Engineer: The target is a disulfide bond formation protein from Brevibacillus choshinensis: SSQDSKIVYVFSDSCGYCQTFRPTLETVLQEYPQTSVERLDIREERDLKEALRLGAEATPTIFVVRDGTVMDKLEGDVAEAVLRSFFQKKS

The starting design is a 71-residue minibinder: KEELIKKQVKKIANGFTTSELLELSEEEMEEFMEDAAEYIKENEGEKELKKQMGKLEFTKLVWKLQKKEMQ

Here is the predicted structure of the unmutated complex.
């Protein structure tokens, strides 16, 4: 069955913050293997448009989205503990 | 012009964009991106510039999209 919410990860491979953040995100995601993650690469026009619709203003940005509505947003290259707390609240 | 660059660079460094950039022509936006990168490099160093390139890229890509849709 589908999840009621998902994680949307807004990124760019050219982004230094995103390069630093990627291993942090991957580590936390291993702890939440059931989490649906949609990845938006802002260098792709359609992904940039979706990121803007959700309210992104920078990369990296993580959204929790439920039924098309943004429930929470986390911006920046945050520490693993901050990201883990964010995911725990989603649960 | 100079005051705009300093103001916008600080906002971009903090992860914010502003509608003030929408007033720029394509040539002015390219100049802004070059000036912003130079400002960061000269004032904060090459390491900090590398970290902020993603925010600068985001700003430019958003600007390009908005200009394209306005035609």
């Amino acid at each position: 069955s589908s999840q009621d919410s998902k994680i949307v990860y807004v990124f760019s491979d050219s982004c230094g913050y995103c390069q630093t953040f990627r291993p942090t995100l991957e580590t936390v995601l291993q702890e939440y293997p059931q989490t649906s993650v949609e990845r938006l690469d802002i260098r792709e026009e359609r992904d940039l448009k979706e990121a803007l619709r959700l309210g992104a203003e920078a990369t990296p940005t993580i959204f929790v989205v439920r039924d098309g509505t943004v429930m929470d947003k986390l911006e920046g290259d945050v520490a693993e503990a901050v990201l883990r707390s964010f995911f725990q609240k989603k649960s | 012009k100079e005051e705009l660059i300093k103001k916008q660079v600080k906002k971009i460094a903090n992860g914010f964009t502003t509608s003030e950039l929408l007033e720029l022509s394509e040539e002015e936006m390219e100049e802004f991106m070059e000036d912003a990168a130079e400002y960061i490099k000269e004032n904060e160093g090459e390491k900090e510039l590398k970290k902020q390139m993603g925010k600068l890229e985001f700003t430019k890509l958003v600007w390009k999209l908005q200009k394209k849709e306005m035609q």

Where do they meet?

Analyst: Along the binder's fourth helix. Its Phe58 rests against target Ile42 and the loop from Ala56 to Thr59. Binder Leu61 meets target Ile42 and Arg43, while binder Val62 and Leu65 lie against the target helix carrying Glu45, Leu48, Lys49 and Leu52. Binder Lys68 and Glu69 form salt bridges with target Glu45 and Lys49, respectively, and binder Lys51 and Lys55 touch target Tyr17. All structures and binding outcomes here are computed, not measured.

Engineer: Call the best design at any point the template. What does A37M do to the starting one?

Analyst: Predicted binding is about the same, so the change is not kept. Binder position 37, in the third helix, makes no lasting target contact as alanine or methionine. Binder Lys50 gains a hydrogen bond to target Thr20 and a salt bridge to target Asp77, without evident benefit.

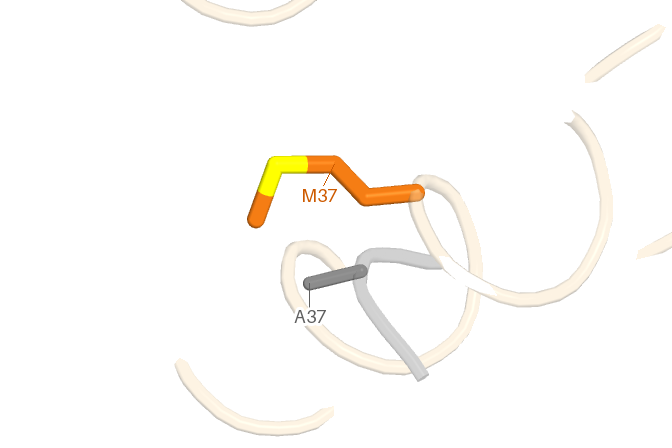
A37M, with the old side chain gray and the new one orange; target residues, otherwise blue, are too distant to appear. The close-ups each come from a single predicted structure, whose polar contacts are dashed; the text goes by what most predictions agree on, which may be fewer bonds.

Engineer: What about M53A?

Analyst: This design is slightly more likely to bind, by the model, and becomes the template. Position 53 is on the binder's fourth helix, but neither side chain steadily touches the target here, so the contacts don't explain the gain.

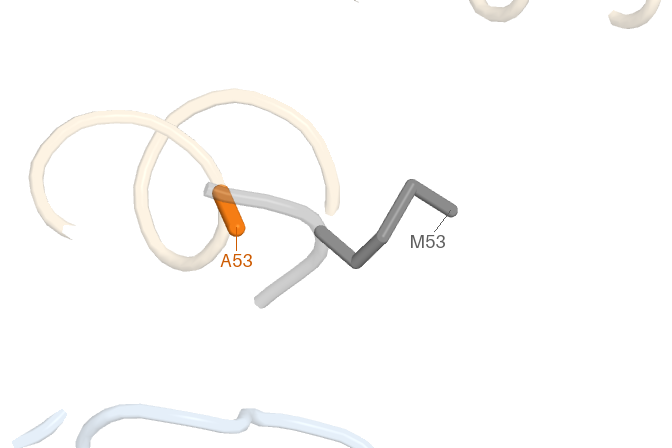
M53A, with no target residue near enough to draw.

Engineer: And A37M+L61A?

Analyst: It is predicted to bind better, and both changes carry forward. Binder Met37 now reaches target Cys15, and binder Ala61 keeps target Ile42 while trading Arg43 for Leu48. Target Tyr17 leaves binder Lys51 for binder Leu49 and a hydrogen bond with binder Glu46. Binder Lys50 also meets target Asp77, and binder Val62 eases off target Leu52. A smaller residue at 61 may let the helix settle differently, though neither change is tested alone on this template.

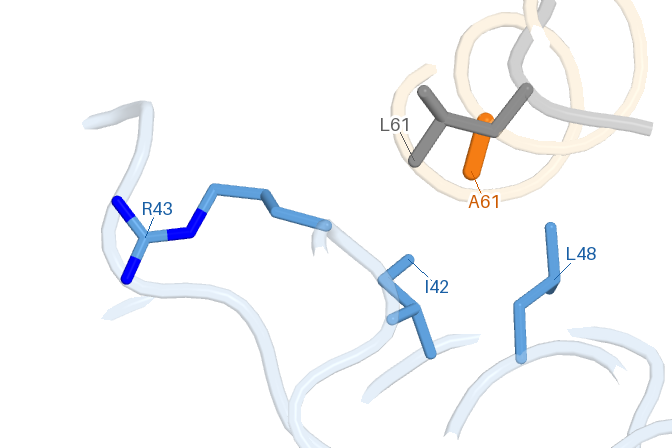
L61A beside target Ile42, Arg43 and Leu48.

Engineer: How does F58I fare?

Analyst: About level, by the model, so the template stays. Binder Phe58 spans target Ile42, Leu48, Leu52, Ala56, Glu57 and Ala58. The smaller isoleucine gives up Leu48, Leu52 and Ala56 and adds target Thr59. Meanwhile binder Val62 regains target Leu52 and binder Glu57 meets target Cys15, which may compensate.

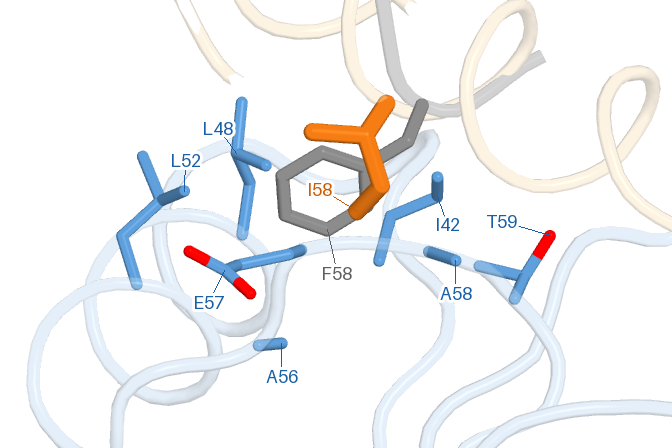
F58I among target Ile42, Leu48, Leu52 and Ala56 through Thr59.

Engineer: What happens with L4F, in the first helix?

Analyst: The design is predicted to bind slightly better and takes over as the template. Neither leucine nor phenylalanine has a stable target contact there, and binder Lys50 loses its packing against target Asp77. Nothing in those contacts accounts for the improvement.

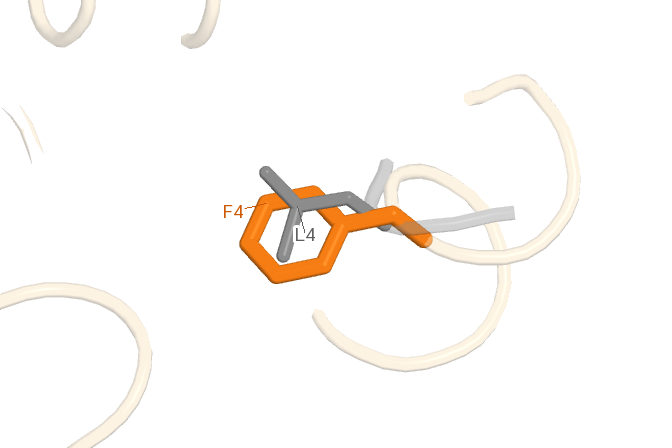
L4F, with no target residue within drawing range.

Engineer: And A61V?

Analyst: That makes binding less likely, by the model, so alanine stays. Valine touches the same target residues, Ile42 and Leu48. Its branched side chain may be too bulky for a close approach, and valine also generally suits a helix less well than alanine does.

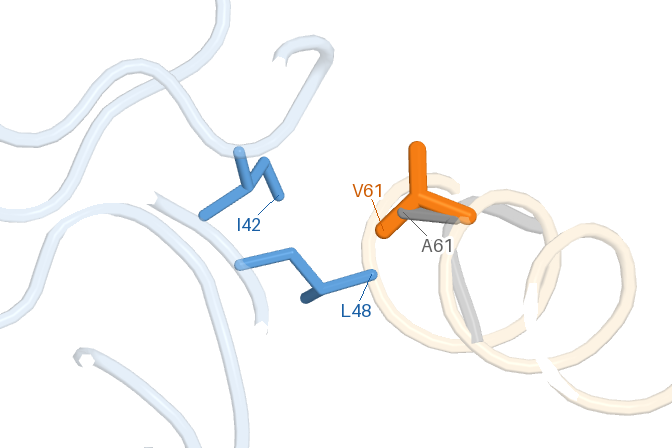
A61V next to target Ile42 and Leu48.

Engineer: What does F58I do now that the template has Phe4?

Analyst: Again there is no clear difference in predicted binding, and Phe58 remains. Isoleucine once more exchanges target Leu48, Leu52 and Ala56 for Thr59, while binder Val62 picks up Leu52. Farther off, binder Lys50 regains target Asp77, and binder Glu46 and Glu57 lose packing against target Tyr17 and Cys18, respectively. The gains and losses seem to balance.

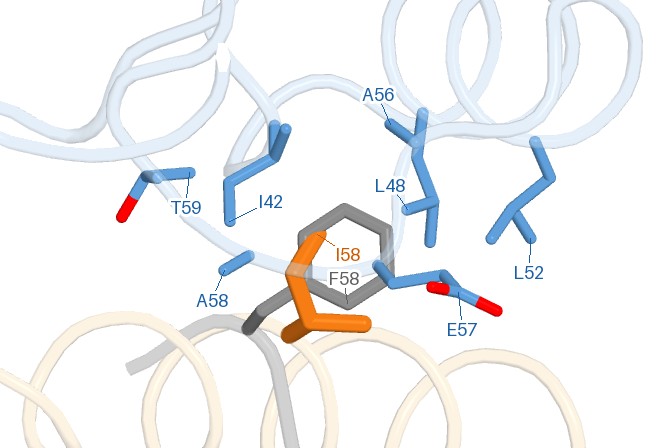
F58I on the Phe4 template, with target Ile42, Leu48, Leu52 and Ala56 through Thr59.

Engineer: How about F58L+E69G?

Analyst: The pair is about as likely to bind as the template, by the model, and is not adopted. Binder Leu58 retains only target Glu57 and Ala58, with binder Val62 again covering target Leu52. In the template, binder Glu69 sits near target Glu45, and glycine removes that meeting of negative charges. The relief might offset lost packing, but the two effects can't be separated.

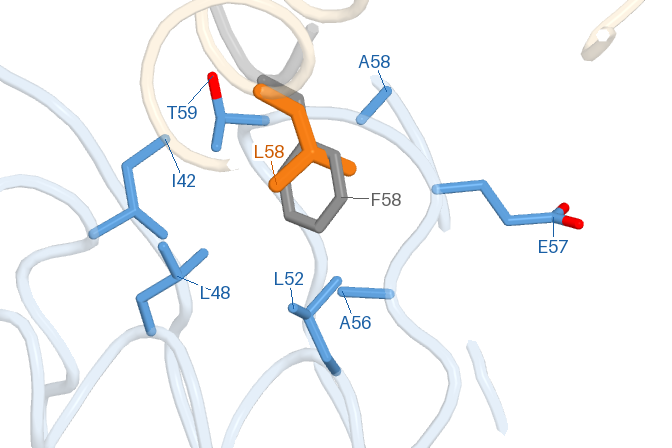
F58L facing target Ile42, Leu48, Leu52 and Ala56 through Thr59.

Engineer: What comes of G54Q+F58R?

Analyst: It is predicted to bind far worse, and the template stands. Binder Gly54 had a hydrogen bond to target Thr59, backbone to backbone, and binder Phe58 covered a largely nonpolar patch. The new design can't be placed reliably on the target, so its contacts are unknown. Glutamine may crowd the backbone, or arginine may bring charge where it is poorly accommodated, or both.

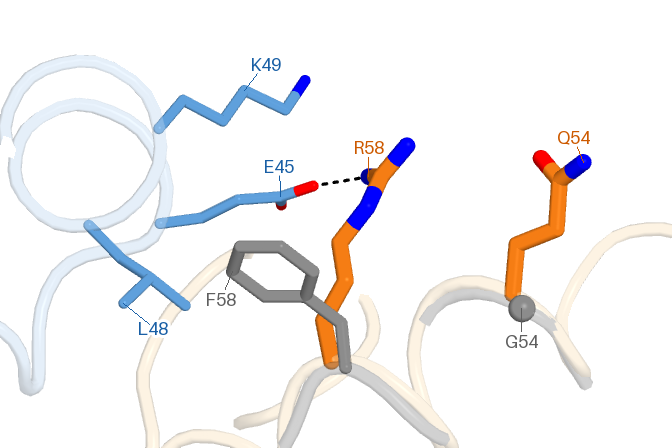
G54Q+F58R, with the old binder overlaid on the new pose and target Glu45, Leu48 and Lys49 drawn.

Engineer: And G54F alone?

Analyst: By the model it is less likely to bind, so glycine stays. The ring reaches target Tyr17, Cys18, Phe21, Thr59, Pro60 and Asp77, but the backbone hydrogen bond to Thr59 is gone. Binder Phe58 also loses target Leu48 and Leu52, and binder Ala61 loses Leu48. Bulk here probably props the helix away from the target, costing more than the added contacts return.

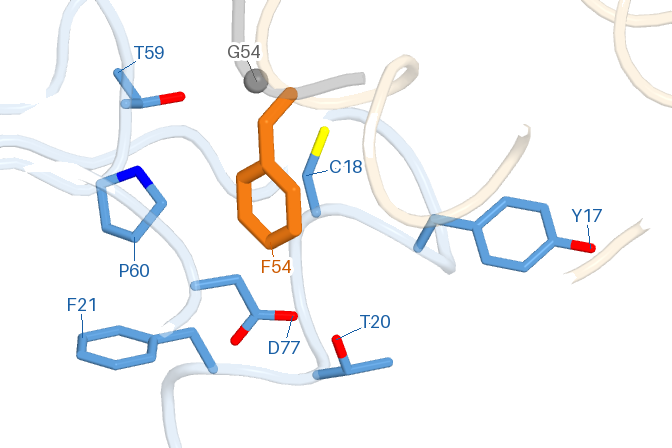
G54F amid target Tyr17, Cys18, Thr20, Phe21, Thr59, Pro60 and Asp77.

Engineer: What about A61F+K68Y?

Analyst: Predicted binding is worse, and neither change is kept. Binder Phe61 touches target Ile42 and Arg43, as the original leucine did, and leaves Leu48. Binder Tyr68 leans on target Glu45 but cannot replace lysine's salt bridge. Binder Val62 recovers target Leu52 and binder Glu69 pairs with target Lys49, evidently not enough. Either change could be responsible, though the result fits a preference for a small residue at 61.

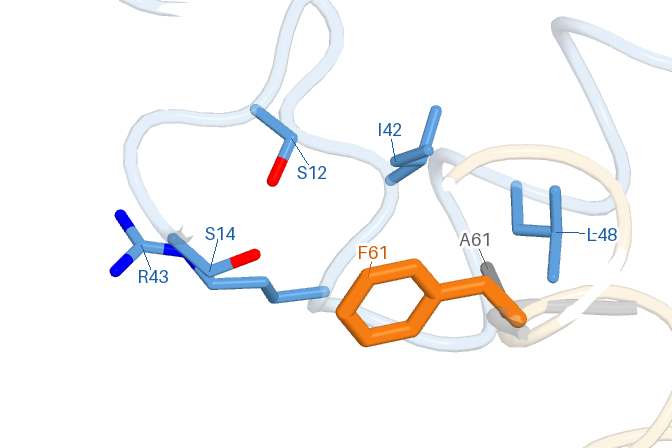
A61F with target Ser12, Ser14, Ile42, Arg43 and Leu48.

Engineer: How does A53L+K55V compare?

Analyst: It is far less likely to bind, by the model, and is set aside. In this template binder Ala53 sits against target Tyr17, a contact leucine fails to hold. Binder Glu46 and Leu49 lose that tyrosine too, hydrogen bond included, and it returns to binder Lys51. Binder Val62 and Glu69 also resume their starting contacts. Binder position 55 only grazes the target loop, at Ala58 and Thr59 before and Glu57 and Ala58 after. Since methionine at 53 also missed the tyrosine, a large residue may not fit there, but valine's part isn't isolated.

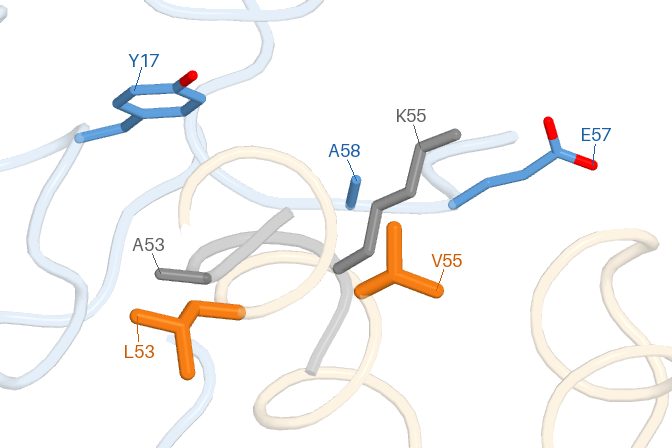
A53L+K55V near target Tyr17, Glu57 and Ala58.

Engineer: And T17D+Q52M?

Analyst: The prediction hardly moves, so the template is unchanged. Binder positions 17, in a loop, and 52, in the fourth helix, have no persistent target contact before or after. Elsewhere, binder Lys50, Val62 and Glu69 gain contacts while binder Glu46 and Glu57 lose some packing, with no apparent net effect.

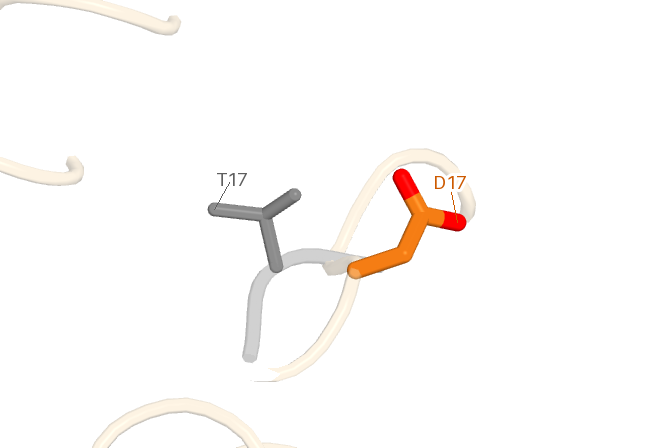
T17D, with no target residue close enough to show.

Engineer: What does V62K do?

Analyst: The design is predicted to bind about equally well, and valine is retained. Binder Val62 just brushes target Leu48 and Leu52, whereas lysine lies against Leu52. Its long hydrocarbon stem can plausibly pack there while the charge stays in water.

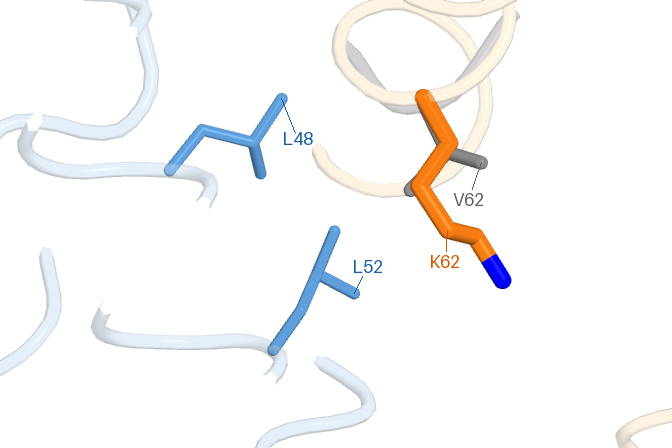
V62K alongside target Leu48 and Leu52.

Engineer: And F16E+T17D?

Analyst: This design is more likely to bind, by the model, and becomes the template. Neither binder loop position makes a steady target contact in either form, so contacts leave the gain unexplained. The acidic residues might affect the loop's shape or the binder's overall charge. T17D made no clear difference alongside Q52M, but F16E is never tested alone, so the credit belongs to the pair.

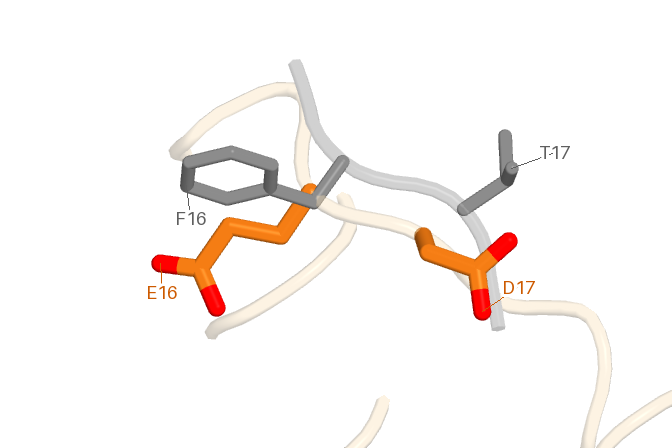
F16E+T17D, with no target residue near enough to appear.

Engineer: Which design comes out best overall?

Analyst: The one carrying L4F+F16E+T17D+A37M+M53A+L61A. It is predicted to bind far better than the start, with moderate confidence in the modelled interface. Its sequence is: KEEFIKKQVKKIANGEDTSELLELSEEEMEEFMEDAMEYIKENEGEKELKKQAGKLEFTKAVWKLQKKEMQ

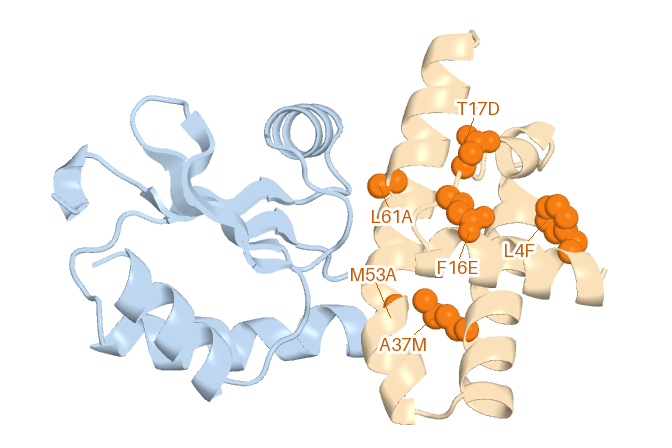
The whole final complex, with the target pale blue, the binder pale orange and side chains that differ from the start as orange spheres.

Engineer: So what does this target want from a binder?

Analyst: The predictions favor one helix lying close along the site. At one end, binder Glu46, Leu49, Lys50 and Ala53 gather around target Tyr17, supplying a hydrogen bond and packing surface. In the middle, binder Gly54 hydrogen-bonds to the backbone of target Thr59, and binder Glu57 to target Ser14. Binder position 58 is best kept hydrophobic: phenylalanine covers target Ile42, Leu48 and Leu52, though isoleucine does about as well, as does leucine paired with E69G. At the other end, binder Leu65 lies against the target helix and binder Lys68 offers a positive charge to target Glu45.

Away from the interface, the model prefers the acidic pair at binder 16 and 17 and, slightly, Phe4, for reasons the contacts don't reveal. At the interface, it favors small residues at binder 53, 54 and 61. The things to avoid are bulk at those positions and, less certainly because they come only in paired changes, a charge at 58, valine at 55 or the loss of the salt bridge at 68.